Designing a minibinder against a Pseudomonas RNase A-like domain

The starting design was an 86-residue helical minibinder lying against an RNase A-like domain-containing protein from Pseudomonas. All structures here were computer models, and the binding outcomes were predicted from them rather than measured.

Target sequence: MIEKHIGRTDAQLAQRLDAEPHIPAASTFPDRSTAELSAARALAANERRIEKFLAGKKEKTTIRHTFTQPVGTSLLNGRTDYLPASKVLLVLKKDQQKPMGYFLLTGFPEV

Starting binder: DEEFDAFEFLRKLKKKFKKNKFAFSFLQELEKEAKKRKTKKLSVSSIEEAMDNYFDMAEESGNESNVEVMAEIFAEIEEVLDALEE

The binder's fourth helix made most of the contacts. Its E68 met the target's H5, R16 and F108, while E78 paired with the target's R49 and K58 and hydrogen-bonded to T61 and T62. From the third helix, F55 rested on the target's K60, V91 and L105. Each design was built on the best so far, called the template, and compared with it.

After E64L, predicted affinity was about the same. The glutamate had touched the target's I2, and the leucine lay against M1 and K4 instead, apparently an even trade. The template stayed.

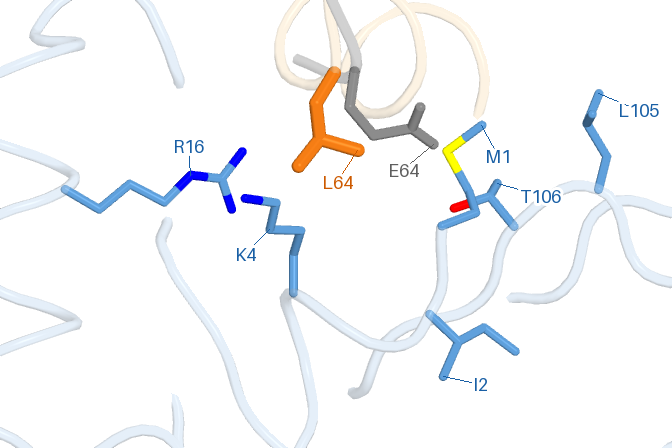
E64L near the target's M1, I2 and K4, with the old side chain gray, the new one orange and target residues blue. Throughout, dashed lines are the polar contacts of just the one model drawn; a bond that most other predictions lack is treated as absent in the text.

When F55E+S65Y+E78R was introduced, predicted binding was far looser, with no reliable placement of the binder. The changes put a charge at a hydrophobic contact, enlarged a serine bonded to the target's R16 and E20, and reversed the charge facing R49 and K58. Any of these could have contributed.

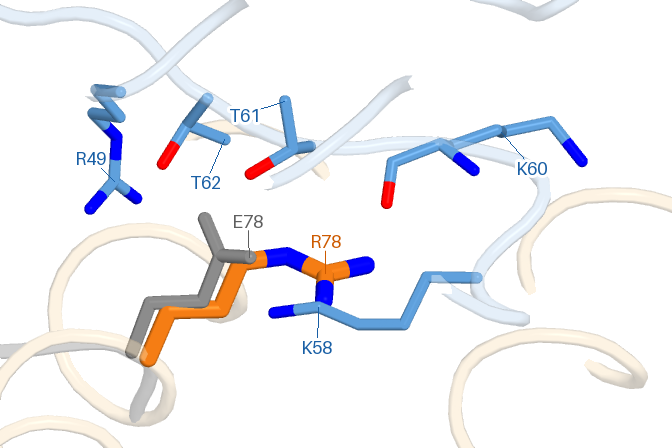
E78R near the target's R49 and K58, with the variant laid onto the earlier design's pose.

As far as predicted binding went, D52E+E68Q+E78P was highly detrimental. E52 reached the backbone of the target's E59 and K60, and Q68 kept a hydrogen bond to R16, but P78 lost all the glutamate's contacts. Proline also strains helices, making it the likeliest cause.

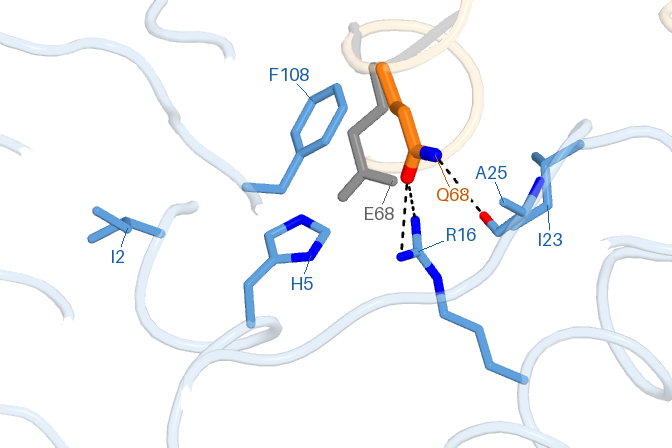
E68Q among the target's H5, R16, A25 and F108.

I'd call F55R+E68D+A75M a heavy loser for predicted binding. The model found no dependable pose, so the new contacts were unknown. Arginine may have suited the target's V91 and L105 poorly, aspartate may have fallen short of R16, or methionine may have crowded T62 and R64.

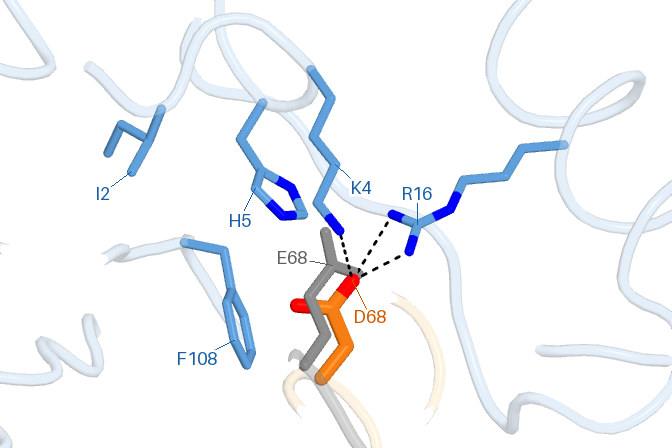
E68D near the target's H5, R16 and F108.

The D56Q+E68W+F74T changes seemed to do little to predicted binding. Q56 reduced a salt bridge with the target's K60 to a hydrogen bond, and T74 kept T62 but lost K60. W68 gave up its polar bonds and covered the target's I23, P24 and F108, which may have compensated.

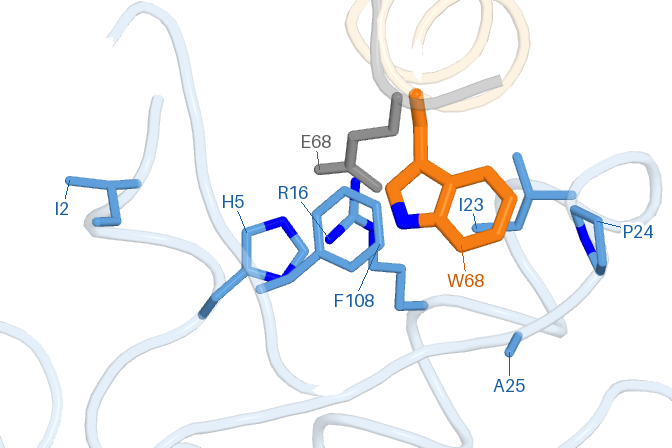
E68W beside the target's I23, P24 and F108.

Once E72I was in place, the binder was predicted to bind more tightly. The glutamate had sat near the target's E110, a like charge. Isoleucine packed against the target's P24 and F108, while the binder's A71 and A75 gained contact with F108 and L89 respectively. Replacing repulsion with hydrophobic packing probably explained the gain, and this design became the template.

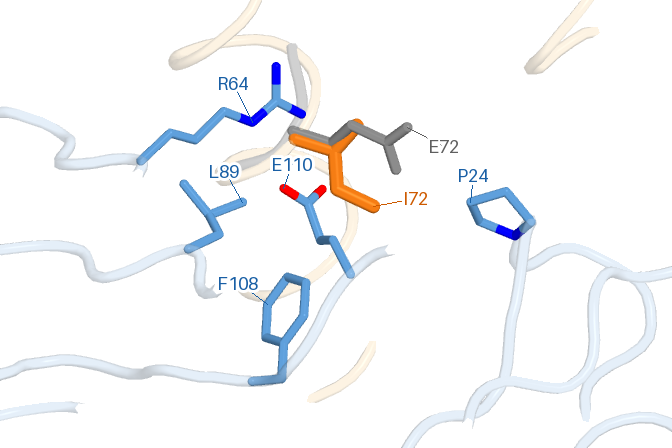
E72I near the target's P24, F108 and E110.

After F55H+E59M+E68F, predicted affinity was essentially unchanged. H55 kept only the target's K60, and M59 lost salt bridges to K60 and K93 while still touching L105. F68 traded polar bonds for packing against the target's H5, I23, P24 and F108, perhaps offsetting those losses. None of this was carried forward.

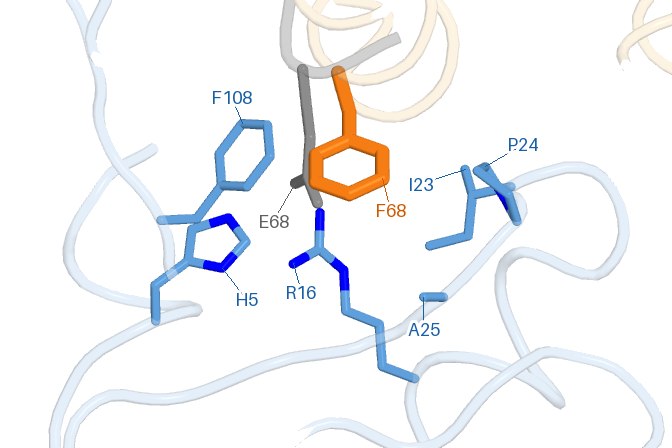
E68F among the target's H5, I23, P24 and F108.

Introducing F17R+E64Q+E85W gave looser predicted binding. R17 only grazed the target's P24, where phenylalanine had packed, and W85 gave up the salt bridge to K52 with nothing in return. Q64 settled against the target's K4, evidently too little to make up for losses at the edges of the interface.

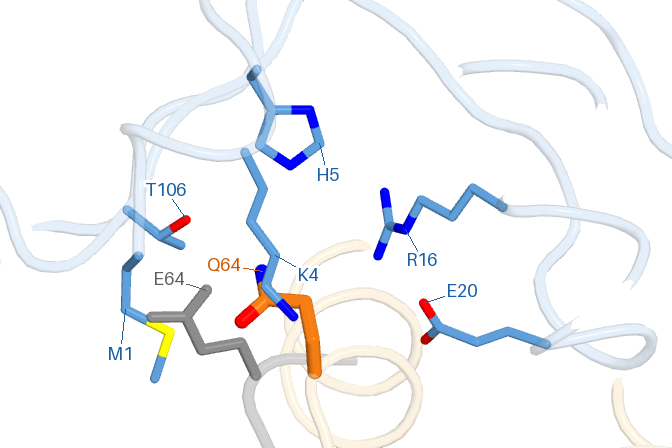
E64Q near the target's M1 and K4.

For predicted binding, D52S+E59M+F74M was beneficial. D52 had hardly reached the target's E59 and K60, whereas serine hydrogen-bonded to K60 and removed a negative charge near that glutamate. M59 lost its salt bridges, flexible M74 still lay against the target's K60 and T62, and the binder's F55 gained T106. No single change could be credited, and all three entered the template.

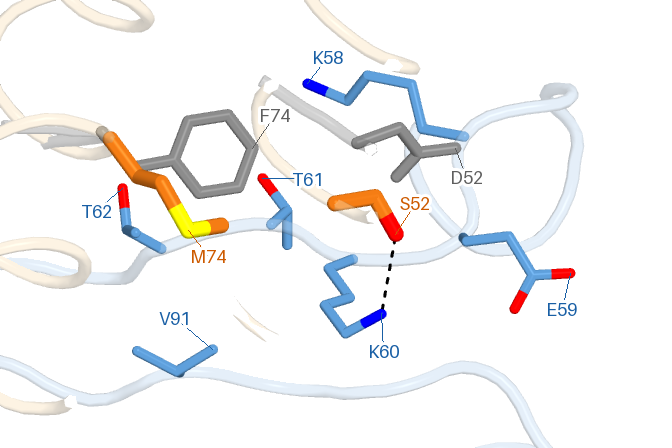
F74M and D52S around the target's E59, K60 and T62.

I'd rate F55K a major loss for predicted binding. Phenylalanine had packed against the target's K60, V91, L105 and T106, but lysine made no lasting contact, and the binder's S52 lost its bond to K60. A positive charge probably suited neither the hydrophobic surface nor the neighboring lysine.

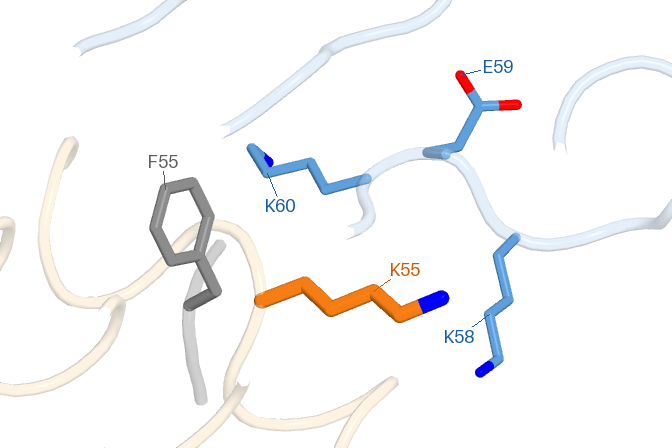
F55K near the target's K58, E59 and K60, with the old binder laid onto the new pose.

The E64L change, now on the newer template, seemed to do nothing much to predicted binding. Leucine extended the contact from the target's K4 to M1 and R16, and the binder's M59 and V67 also reached M1. The extra packing brought no clear gain, so the template was unchanged.

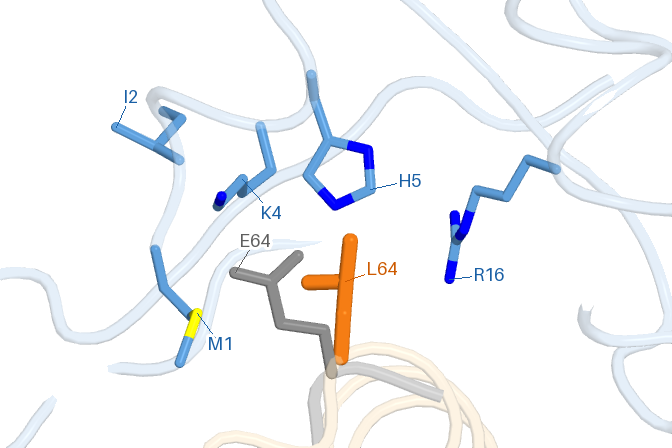
E64L beside the target's M1, K4 and R16.

With V44I+F55M+E78D in place, the binder was predicted to bind much as before. Position 44 stayed off the interface, and M55 kept only the target's K60. The shorter D78 lost the target's T61 but held its salt bridges to R49 and K58 and its hydrogen bonds to T62, suggesting that either acid could serve.

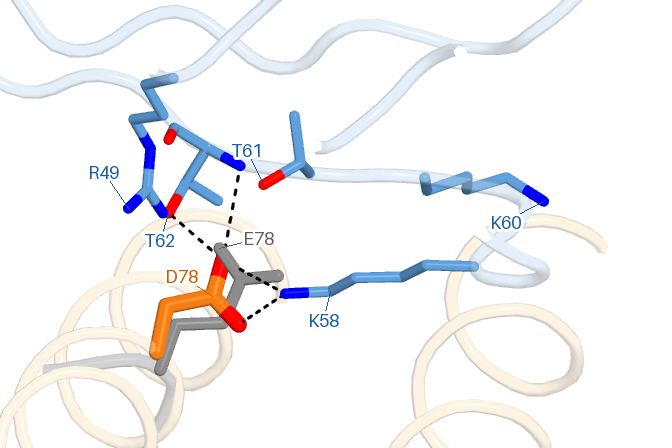
E78D near the target's R49, K58 and T62.

After I72L+E78R+D82S, predicted affinity was far lower. L72 kept the target's P24 and F108 and added L89. However, R78 put a positive charge beside the target's R49 and K58, and S82 dropped another salt bridge to R49. Turning attraction into repulsion at this basic patch was the probable cause.

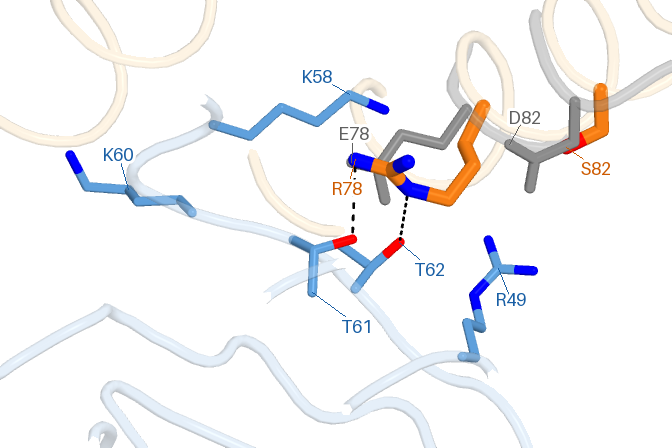
E78R and D82S near the target's R49 and K58.

When F55M+S65G+V69A was introduced, predicted binding held steady. M55 retained the target's K60 and V91, G65 lost the serine's hydrogen bonds to E20, and A69 no longer reached I23. These contacts did not explain why losing them cost so little.

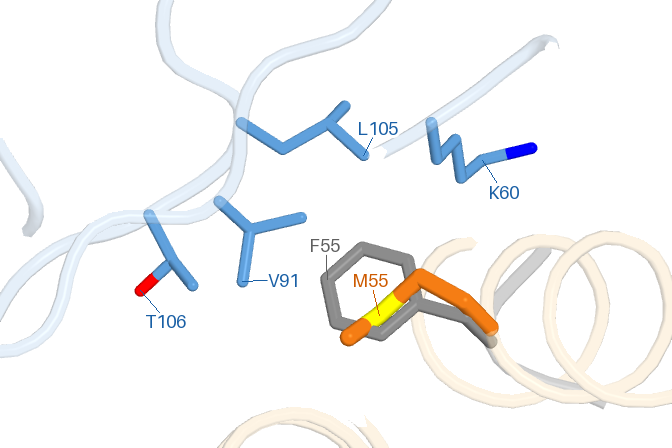
F55M near the target's K60, V91 and L105.

As far as predicted binding went, F55M+V67I+V69A was neutral. I67 touched the target's T106 just as valine had, M55 again held K60 and V91, and A69 again lost I23. Methionine appeared an adequate substitute at 55, but the template kept phenylalanine.

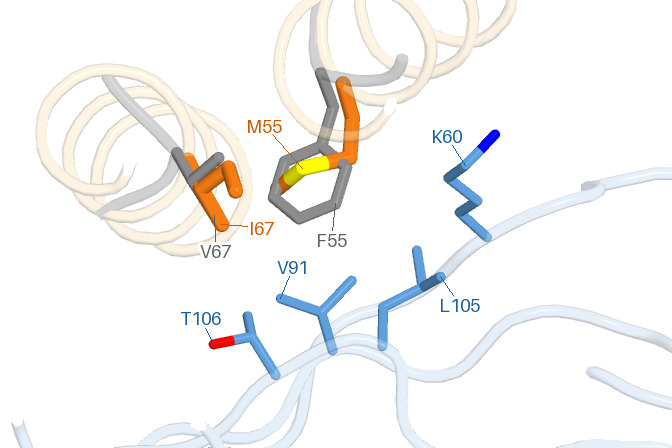
F55M and V67I near the target's V91, L105 and T106.

I'd call E64L+S65G+E78D a winner for predicted binding. L64 spread from the target's K4 onto M1, H5 and R16, G65 kept a backbone hydrogen bond to E20, and D78 held R49, K58 and T62. Each change had appeared in a neutral design, so the gain may have depended on the combination, perhaps with glycine letting the leucine settle closer. This became the template.

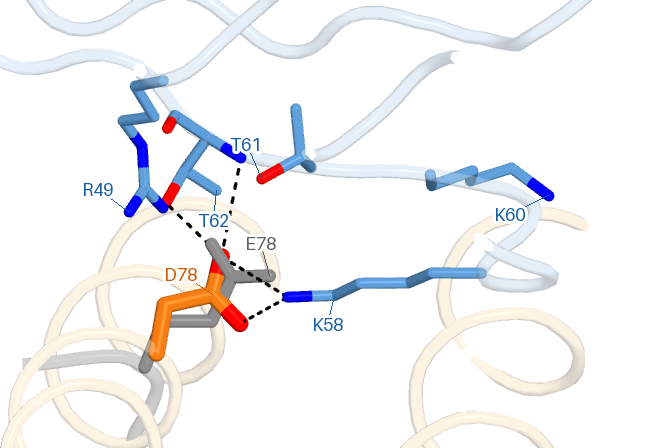
E78D among the target's R49, K58, T61 and T62.

The K19R+A71E+M74F changes seemed to hurt predicted binding badly, leaving no trustworthy pose. K19 had touched the target's H22, and phenylalanine at 74 had been tolerated in earlier templates. Suspicion fell mainly on E71, which put a larger, charged side chain where alanine had fitted against the target's L89 and F108.

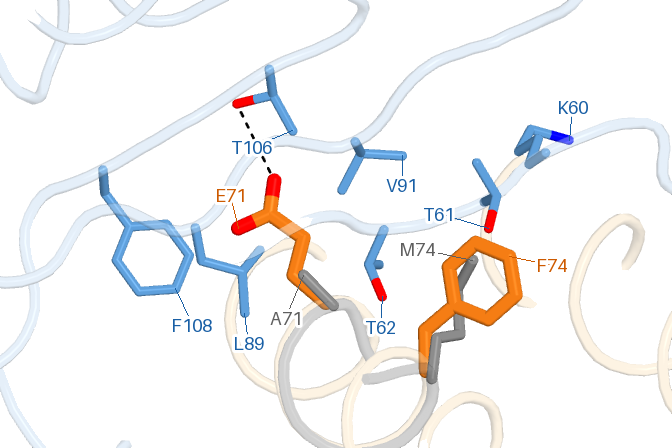
A71E and M74F near the target's K60, T62, L89 and F108.

Once M74E was made, the binder was predicted to bind more loosely. Glutamate kept the target's T62 and formed salt bridges to K58 and K60, but the methionine's packing on K60 disappeared, as did the binder's S52 bond to it. Exposed salt bridges may have been worth less than the contacts they displaced.

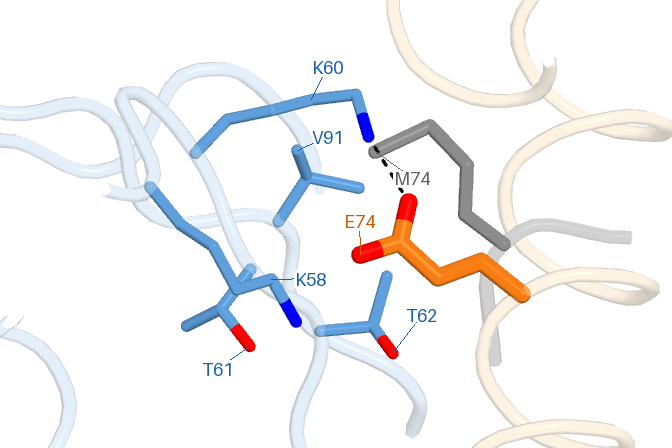
M74E near the target's K58, K60 and T62.

The best design overall carried D52S+E59M+E64L+S65G+E72I+F74M+E78D. It was predicted to bind far better than the start, with a confidently modeled interface.

Final binder: DEEFDAFEFLRKLKKKFKKNKFAFSFLQELEKEAKKRKTKKLSVSSIEEAMSNYFDMAMESGNLGNVEVMAIIMAEIDEVLDALEE

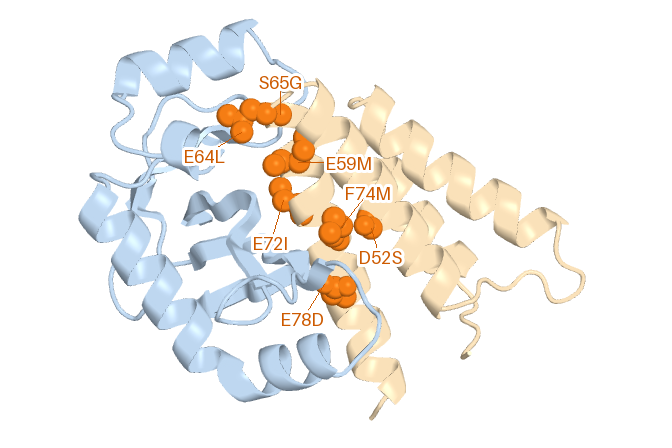
The final complex, with the target pale blue, the binder pale orange and the side chains that differ from the start as orange spheres.

The predictions favored a hydrophobic center flanked by acids. On the binder, that meant isoleucine at 72 against the target's F108, with alanines at 71 and 75 fitting near L89. Position 55, facing the target's K60, V91 and L105, suited phenylalanine and tolerated methionine or histidine in combinations. Position 74 did better with methionine than glutamate. Glutamate at 68 served the target's H5 and R16, though designs with aromatics there held level. Serine at 52, and leucine at 64 with glycine at 65, helped only as parts of combinations, so far as these designs showed.

The models also favored an acid at binder position 78 for the target's R49 and K58, and the best design kept E76, D82 and E85 opposite the target's R64, R49 and K52. They argued against charge at 55, glutamate at 72 or 74 and, less certainly because other changes came along, arginine or proline at 78 and glutamate at 71.